# Antibody Fv designs against FlaR

The target is the DNA topology modulation protein FlaR from *Listeria kieliensis*.

Target sequence: MMKIWMIGSVASGKTTLARKWQQELGIPYFELDIFVHGPKEDRFKRSKKEQWHEIKEMDKAGNWIVEGTYRESYHDLFRLADWVIFLDPPLALRKKRIWRRYLKQKWGLEKSHYSSNLKMLQAMYRWTKAFEKNRPAFLEMLERDSNHYICIQDETELEPLLEHLKDSLSKKMTEKD

Starting Fv, numbered sequentially along each chain: VH: QVQLVQSGAEVKKPGSSVKVSCKASGGTISSSRFSWVRQAPGQGLEWMGWINSSIGTTNYAQKFQGRVIITADESSNTAYMELNSLKSEDTAVYYCAKNVPDTIRGLNIYGNPGKIIWGQGTMVTVSS VL: DIVLTQTPLSLPVSLGDQASISCRSSQSLLSSSGITRLHWYLQKPGQSPKLLIYKVSNRASGVPDRFSGSGSGTDFTLKISRVEAEDLGVYFCSQDDEDLRVTFGAGTKLELK

Modelled complex:
């Protein structure tokens, strides 16, 4: 079973990693933010029950990668995930990425569903600060509630796991054939 | 490889205190839980409490509440268990235990309780 | 606190026998996250305990596949498909709750007839 939750703060690189792994493993990729708000930026936040319905629909795929920050509304996702990957690059690097993302969006160099105004930049730094304040409780939750978890600072550290999972998929495809 | 080395055996009088040390060394050492478990001669295992050395929080078994103090020194990777107001019933082997990560091709994998390492035990004898 | 009751307390066997050890908890061990933290240890004379099975059915690293765990809710079983001399000793079940408080069963002594 290959049910993977890639988790991290804003600008941790989780989206980039999830898309790479989708391509390399050939399994479905999902964004938790879309389950929370739907495909359109202007939609109202879904209820906990509605979010859980979307997650159960995702789980019908059998194997999946989902990425997103932690929210209490889908805490039960820990029951489904075989692997939780906490992507935790250094704080200074995450702050730099937030700033670069703001600059790219301001110059029209990157797609974005968020305003590139100063208000959004300030929100991203606030979210980063809040995450660091709650880090001890978050790590305790991973220890308590995840089946298996991995903490990494750089996505290249995951190459051994990616190779291991590829080997597992090759074995299953051979056995089916 | 991570090893847990405990302080040596002690003989104590009733009413006194004992402080047992447990030093973690070698391998990957994390700021994770140190647990203390005792075993009276011919008896089963009895959990005493733990400390999360990175946060400093502790949790004690109800039986030992008020008598046990578990501390840690992060700089030396050492945990301590102090048991006060000793009685003859406290005669036991005292173990420390610590979760360490498992590995896949060198990558650390965490999960409770993935891989547990136990100290060698410390015999504490309480006699008049 | 959660009480774990092991049966039997003593299990005489011959080498090559199948052995089965039961652990029953005073309340369900199913956590709010759907994880059951019920574990099995083996302690040989003069040694520290060694983890065999974690979270009901997962074998710890280096544990032979003749050891298996099963169960749910309040009833759990450790099975040894073919007992070997190195398997003799005392087996303990253990649980940790959502506050990570730990309890142990009283132990089951696996010994030769």
């Amino acid at each position: 079973m290959m049910k993977i939750w890639m988790i991290g703060s804003v600008a941790s690189g989780k989206t980039t990693l999830a898309r790479k792994w989708q391509q390399e493993l050939g399994i479905p990729y999902f964004e938790l933010d879309i389950f929370v708000h739907g495909p359109k930026e202007d939609r109202f936040k879904r209820s906990k029950k509605e979010q859980w319905h979307e997650i159960k629909e995702m789980d019908k795929a059998g194997n999946w990668i989902v990425e997103g920050t932690y929210r209490e509304s889908y805490h039960d996702l820990f029951r489904l995930a075989d692997w939780v990957i906490f992507l935790d690059p250094p704080l200074a690097l995450r702050k730099k990425r937030i700033w670069r993302r703001y600059l790219k969006q301001k110059w029209g160099l990157e797609k974005s569903h968020y305003s590139s105004n100063l208000k959004m930049l300030q929100a991203m730094y606030r979210w980063t600060k809040a995450f660091e304040k709650n880090r001890p409780a978050f790590l305790e939750m991973l220890e308590r509630d995840s089946n298996h978890y991995i903490c990494i600072q750089d996505e290249t550290e995951l190459e051994p796991l990616l190779e291991h999972l590829k080997d597992s998929l090759s074995k299953k495809m051979t056995e089916k054939d | 490889q991570v090893q847990l080395v405990q302080s040596g055996a002690e003989v104590k009088k009733p009413g006194s205190s004992v402080k047992v040390s447990c030093k973690a060394s070698g391998g990957t050492i994390s700021s994770s839980r140190f647990s203390w478990v005792r075993q009276a001669p011919g008896q089963g295992l009895e959990w005493m409490g733990w400390i999360n050395s990175s946060i400093g929080t502790t949790n004690y078994a109800q039986k030992f509440q008020g008598r046990v103090i578990i501390t840690a020194d992060e700089s030396s990777n050492t945990a301590y268990m102090e048991l006060n107001s000793l009685k003859s019933e406290d005669t036991a082997v005292y173990y420390c235990a610590k979760n360490v990560p498992d590995t896949i091709r060198g990558l650390n994998i965490y999960g409770n309780p993935g891989k547990i390492i136990w100290g060698q035990g410390t015999m504490v004898t309480v006699s008049s | 606190d959660i009480v774990l009751t092991q049966t039997p307390l003593s299990l005489p066997v011959s080498l090559g026998d199948q052995a089965s050890i039961s652990c029953r908890s005073s309340q369900s061990l199913l956590s709010s996250s759907g994880i059951t933290r019920l574990h099995w240890y083996l302690q040989k004379p003069g040694q520290s305990p060694k983890l065999l099975i974690y979270k009901v059915s997962n074998r710890a690293s280096g544990v032979p596949d003749r050891f298996s765990g099963s169960g749910s809710g309040t009833d759990f079983t450790l099975k040894i498909s073919r007992v070997e001399a190195e398997d003799l000793g005392v087996y303990f079940c253990s649980q940790d709750d959502e506050d990570l408080r730990v309890t142990f069963g009283a132990g089951t002594k696996l010994e030769l007839k």

Every structure and binding outcome here is a prediction, and nothing has been measured.

## Design 1: heavy-chain asparagine in place of Ile104, histidine in place of Ile109 and methionine in place of Tyr110

Predicted binding is much weaker than for the parent sequence, here the starting Fv, which is kept. In the parent's CDR-H3, Ile104 packs against target Trp83 and His164, and Ile109 against Trp83, His148 and Ile150. Tyr110 lies against target Tyr149, and their backbones hydrogen-bond. The variant cannot be placed reliably, perhaps because polar side chains suit this largely hydrophobic patch poorly.

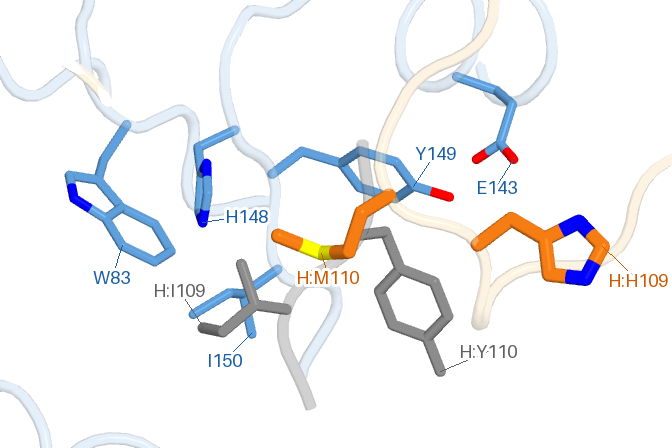
Heavy-chain Met110 and His109 near target Trp83, His148, Tyr149 and Ile150, with old side chains gray, new ones orange and target residues blue. Only one of the repeated predictions is pictured each time, with dashes for its possible hydrogen bonds; a bond that most other predictions lack is treated as absent in the text.

## Design 2: serine in place of heavy-chain Arg105, tyrosine in place of light-chain Ser33

The pair gives weaker predicted binding and is dropped. Arg105 in CDR-H3 rests on target His164 and forms a salt bridge with Asp167, while Ser33 in CDR-L1 hydrogen-bonds to target Asp145. Serine cannot supply arginine's charge, and tyrosine holds its hydroxyl much farther out than serine does. Either could matter, but the new pose is too uncertain to tell.

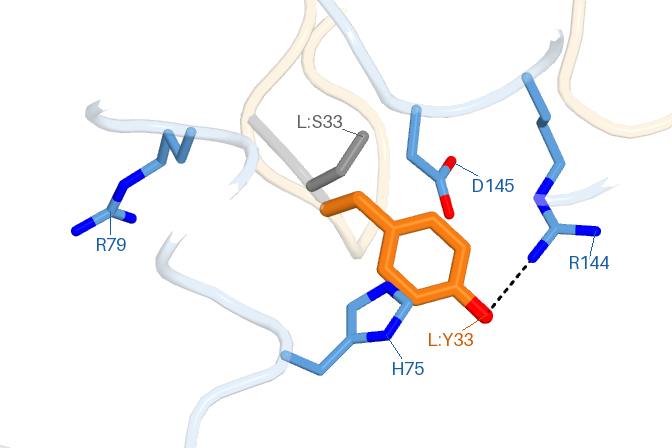
Tyrosine in place of light-chain Ser33, with target His75, Arg79, Arg144 and Asp145.

## Design 3: tryptophan in place of heavy-chain Leu107, leucine in place of light-chain Ser33

Binding is predicted to be far weaker, so the parent stays. Leu107 in CDR-H3 sits against target Ile150 and Leu161, an aliphatic surface that may not accommodate a broad, rigid indole. Light-chain leucine also lacks the hydroxyl that Ser33 offers target Asp145. No dependable pose is available to check these explanations.

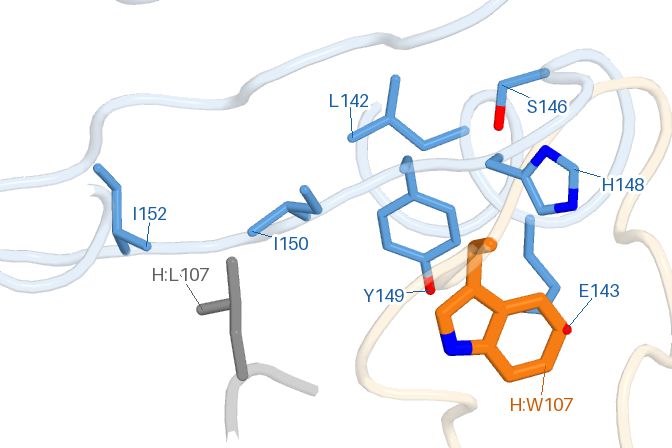
Tryptophan in place of heavy-chain Leu107, laid onto the parent's pose near target His148, Tyr149, Ile150 and Ile152.

## Design 4: leucine in place of heavy-chain Tyr110 and light-chain Ser32, glutamine in place of light-chain Glu98

These substitutions are set aside, with much weaker predicted binding. In the parent, Ser32 in CDR-L1 only grazes target Asp76 and Arg79, and Glu98 in CDR-L3 just reaches Arg144. Tyr110 has the firmest contact, so losing its ring against target Tyr149 is a plausible cost, although the variant's placement is unresolved.

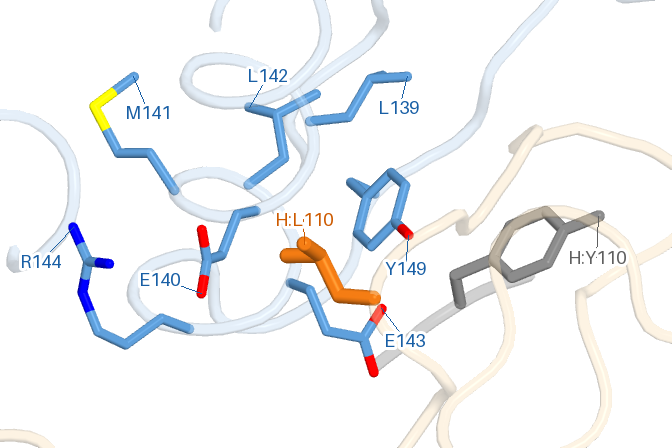
Leucine in place of heavy-chain Tyr110, overlaid on the parent's pose near target Leu139, Glu143 and Tyr149.

## Design 5: isoleucine in place of heavy-chain Arg105, light-chain glutamine in place of Gly34 and glutamate in place of Arg37

Predicted binding is again far weaker, and the parent is retained. Isoleucine cannot reproduce Arg105's salt bridge to target Asp167. In CDR-L1, Gly34 brushes target Arg79, and Arg37 hydrogen-bonds to the backbone of target Arg144. Removing both arginines and adding an acid probably suits this carboxylate-rich surface badly, though no clear pose emerges.

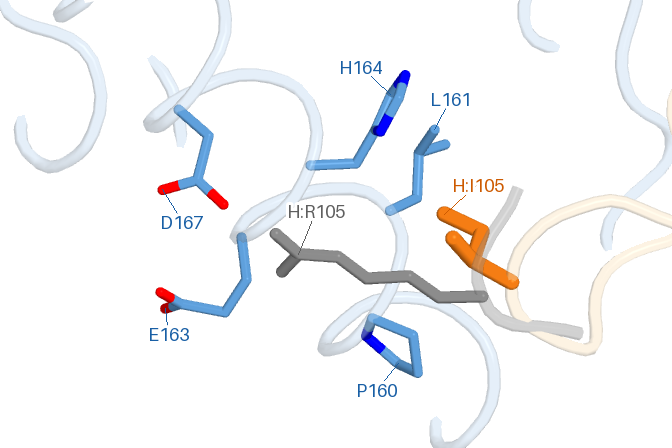
Isoleucine in place of heavy-chain Arg105, with target Pro160, Glu163, His164 and Asp167.

## Design 6: heavy-chain phenylalanine in place of Leu107 and leucine in place of Tyr110, arginine in place of light-chain Ser32

Much weaker predicted binding rules out this combination, which has no settled pose. Both CDR-H3 positions stay hydrophobic, but their shapes change: a ring replaces the leucine against target Ile150 and Leu161, and a leucine replaces the ring against Tyr149. The new light-chain arginine might also be repelled by target Arg79.

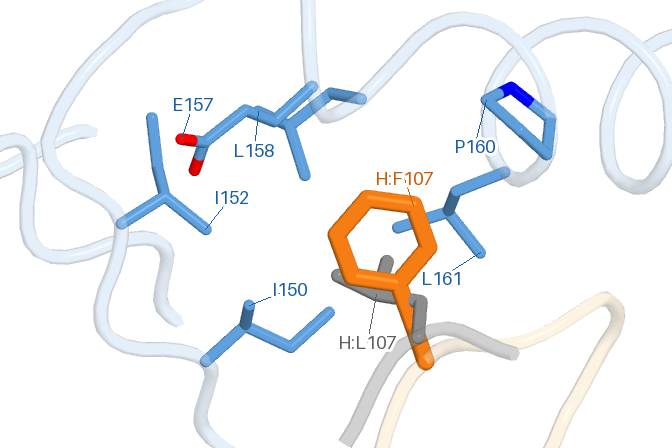
Phenylalanine in place of heavy-chain Leu107, with target Ile150, Ile152, Leu158 and Leu161.

## Design 7: heavy-chain serine in place of Asn108 and phenylalanine in place of Tyr110

Binding is expected to be weaker, and neither substitution is kept. Asn108 in CDR-H3 only skims target Tyr149 and Ile150, and phenylalanine retains the ring that Tyr110 lays against Tyr149. Even so, the variant has no reliable placement. The parent's contacts do not explain why such conservative changes fare this way.

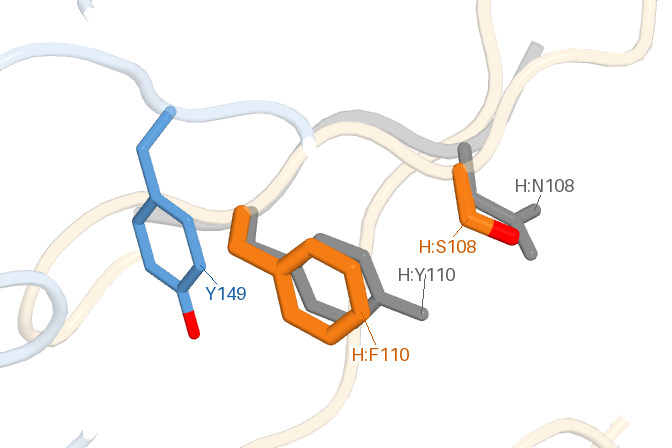
Heavy-chain Phe110 and Ser108, with target Tyr149.

## Design 8: proline in place of heavy-chain Leu107, light-chain lysine in place of Gly34 and leucine in place of Arg37

The starting Fv remains the parent, as predicted binding is far weaker. Proline constrains the backbone and lacks leucine's reach toward target Ile150 and Leu161. Light-chain leucine cannot make Arg37's side-chain hydrogen bond to target Arg144, and lysine adds positive charge near target Arg79. With the pose uncertain, all remain possible causes.

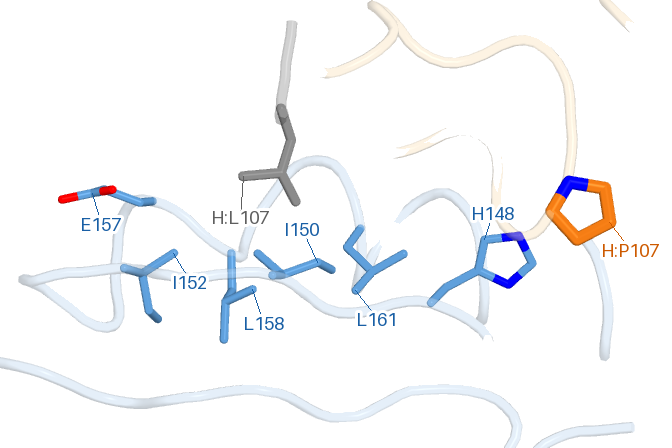
Proline in place of heavy-chain Leu107, superimposed on the parent's pose near target Ile150, Leu158 and Leu161.

## Design 9: heavy-chain lysine in place of Thr57 and alanine in place of Gly111

Predicted binding is stronger, and this design becomes the parent sequence. Thr57 in CDR-H2 has no persistent target contact, whereas the longer, positive lysine packs against target Glu140 and forms a salt bridge with it. In CDR-H3, Gly111 only brushes target Glu143, Asn147 and Tyr149, but alanine packs against His148.

Together these gains appear to outweigh the packing lost between heavy-chain Ile104 and target Trp83, and between light-chain Ile35 and target Ser146. Neither substitution is tested alone.

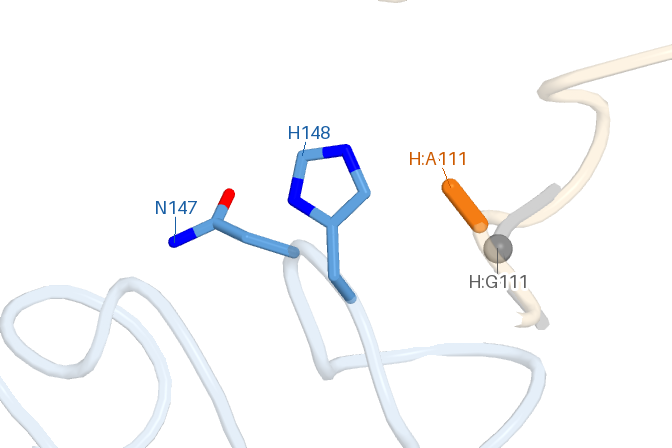
Alanine in place of heavy-chain Gly111, with target Asn147 and His148.

## Design 10: heavy-chain valine in place of Ile104 and threonine in place of Tyr110

Relative to design 9, predicted binding is weaker, so both are discarded. Valine still meets target His164, and threonine keeps the packing and backbone hydrogen bond with target Tyr149. The unchanged partners offer no explanation, though smaller side chains may cover them less fully.

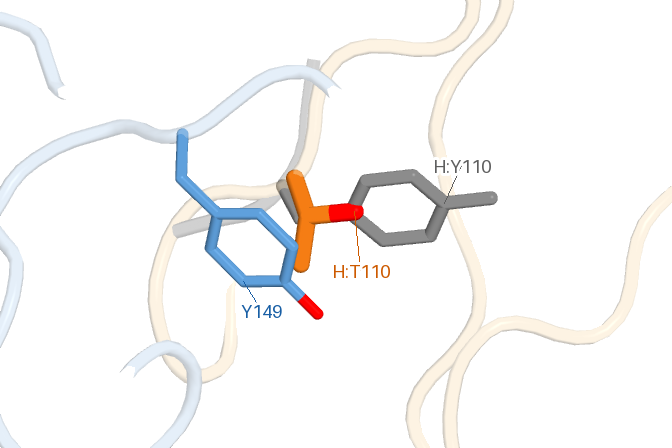
Threonine in place of heavy-chain Tyr110, with target Tyr149.

## Design 11: heavy-chain asparagine in place of Ser54, phenylalanine in place of Lys115 and threonine in place of Ile116

All three carry forward into a new parent sequence, because predicted binding is stronger. In CDR-H2, Asn54 lightly touches target Leu139, where serine has no lasting contact. CDR-H3 positions 115 and 116 have no consistent target contact before or after.

Light-chain Ile35 regains its packing on target Ser146. However, heavy-chain Asn112 loses a hydrogen bond to the backbone of target Glu143, and light-chain Glu98 approaches the like-charged target Asp145. These contacts do not clearly explain the gain, which may reflect a shift in loop conformation.

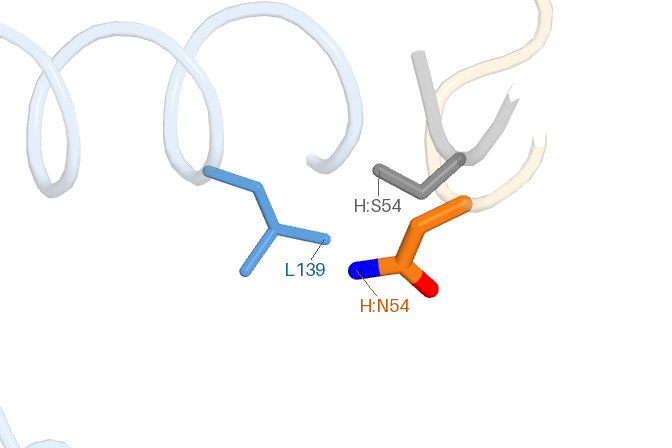
Asparagine in place of heavy-chain Ser54, with target Leu139.

## Design 12: phenylalanine in place of heavy-chain Asn54, light-chain threonine in place of Ser33 and alanine in place of Gly34

Design 11 stays the parent, since predicted binding is weaker. Phenylalanine packs more fully on target Leu139, and alanine, like glycine, grazes target Arg79. Threonine packs on target His75, Phe78 and Asp145, but hydrogen-bonds to the Asp145 backbone instead of its side chain. Heavy-chain Ile55 also loses its packing on target Glu140. The added bulk may displace better interactions than it creates.

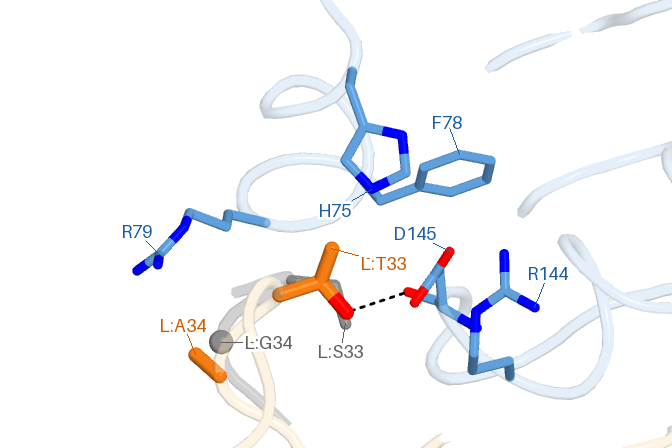
Light-chain Thr33 and Ala34, with target His75, Phe78, Arg79 and Asp145.

## Design 13: heavy-chain valine in place of Arg33 and aspartate in place of Asn108

This pair has far weaker predicted binding and is not retained. Arg33 in CDR-H1 forms a salt bridge with target Glu143, whereas the short, neutral valine makes no stable contact. Aspartate skims target Tyr149 and Ile150 as asparagine does. Heavy-chain Ile55 loses target Leu139, and light-chain Lys55 loses a hydrogen bond to target Asn147. The missing salt bridge probably contributes, and any relief from light-chain Glu98 leaving target Asp145 does not compensate.

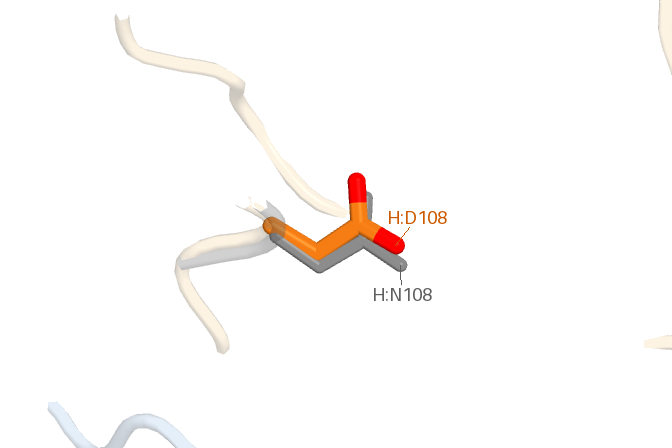
Aspartate in place of heavy-chain Asn108, with no target residue close enough to draw.

## Design 14: phenylalanine in place of heavy-chain Leu107, tyrosine in place of light-chain Lys55

Modelled binding is much weaker, leaving the parent unchanged. There, Leu107 nestles against target Ile150, Leu158 and Leu161, and Lys55 in CDR-L2 hydrogen-bonds to both the backbone and side chain of target Asn147. Rigid rings may fit neither role, but the variant yields no trustworthy pose.

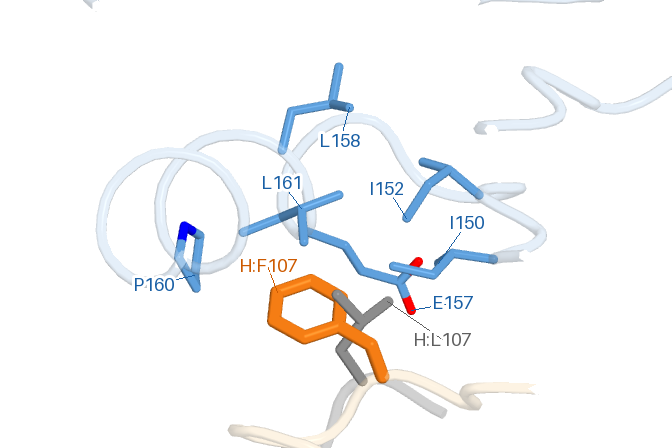
Phenylalanine in place of heavy-chain Leu107, beside target Ile150, Leu158 and Leu161.

## Design 15: asparagine in place of heavy-chain Arg33, light-chain tyrosine in place of Ser33 and arginine in place of Glu98

With far weaker predicted binding, none of these is adopted. Asparagine loses the salt bridge to target Glu143. Tyrosine packs on target His75, Arg144 and Asp145 but gives up serine's hydrogen bond. Arginine removes the like-charge pairing with Asp145 without finding a partner.

Heavy-chain Ile55 also leaves target Pro136, Leu139 and Glu140. The losses seem to outweigh new hydrogen bonds from light-chain Tyr54 to target His148 and light-chain Lys55 to the target Ser146 backbone.

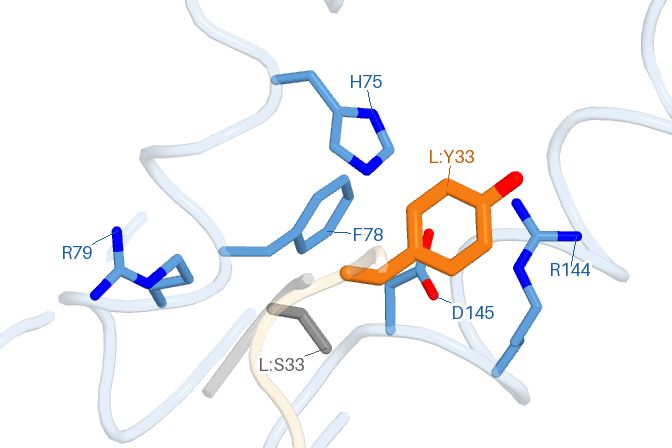
Tyrosine in place of light-chain Ser33, with target His75, Phe78, Arg144 and Asp145.

## Design 16: heavy-chain aspartate in place of Asn54 and tryptophan in place of Tyr110, proline in place of light-chain Ser33

Predicted binding is weaker, and the parent stands. Aspartate loses the light touch on target Leu139, while tryptophan preserves the contacts with target Tyr149. Proline packs on target His75 and Asp145 but cannot donate serine's hydrogen bond, a likely cost. Heavy-chain Ala111 leaves target His148, and light-chain Lys55 trades a hydrogen bond to target Asn147 for one to the Ser146 backbone.

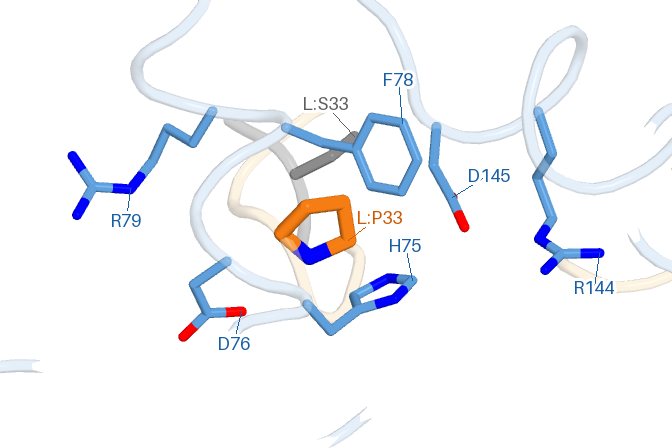
Proline in place of light-chain Ser33, with target His75, Arg79 and Asp145.

## The final sequence and what FlaR wants from a binder

Design 11 is the best overall, with a confidently modelled interface and much stronger predicted binding than the starting Fv. It carries heavy-chain Asn54, Lys57, Ala111, Phe115 and Thr116, and the original light chain.

Final sequence: VH: QVQLVQSGAEVKKPGSSVKVSCKASGGTISSSRFSWVRQAPGQGLEWMGWINSNIGKTNYAQKFQGRVIITADESSNTAYMELNSLKSEDTAVYYCAKNVPDTIRGLNIYANPGFTIWGQGTMVTVSS VL: DIVLTQTPLSLPVSLGDQASISCRSSQSLLSSSGITRLHWYLQKPGQSPKLLIYKVSNRASGVPDRFSGSGSGTDFTLKISRVEAEDLGVYFCSQDDEDLRVTFGAGTKLELK

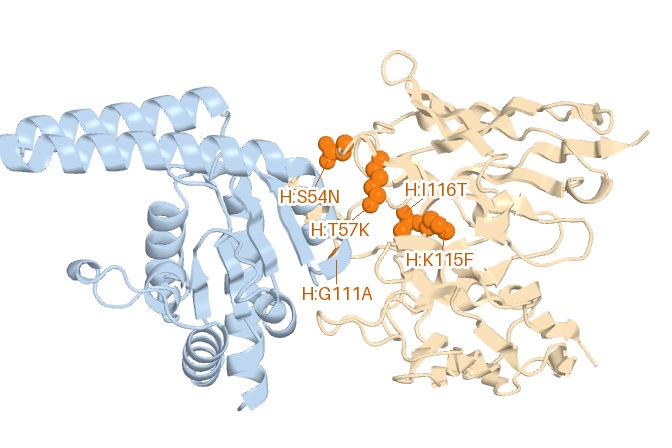
The final complex, with the target pale blue, the binder pale orange and side chains that differ from the start as orange spheres.

The predictions favor aliphatic heavy-chain side chains on the target's hydrophobic surface: Ile104 on Pro160 and His164, Leu107 on Ile150, Leu158 and Leu161, and Ile109 on Trp83, His148 and Ile150. Alongside, Tyr110 packs and pairs backbones with target Tyr149, and Ala111 meets target His148.

At the acidic helix, they favor long, positive heavy-chain residues, Arg33 for target Glu143 and Lys57 for Glu140, with Ile55 packing beside them. From the light chain they favor hydrogen-bond donors: a small Ser33 for target Asp145, Arg37 for the Arg144 backbone and Lys55 for Asn147.

The predictions disfavor rings or proline at heavy-chain 107, replacing heavy-chain Tyr110, enlarging light-chain Ser33, and removing the interface's positive charges. Every design combines substitutions, so these preferences are inferred from patterns, and no single position's effect is isolated.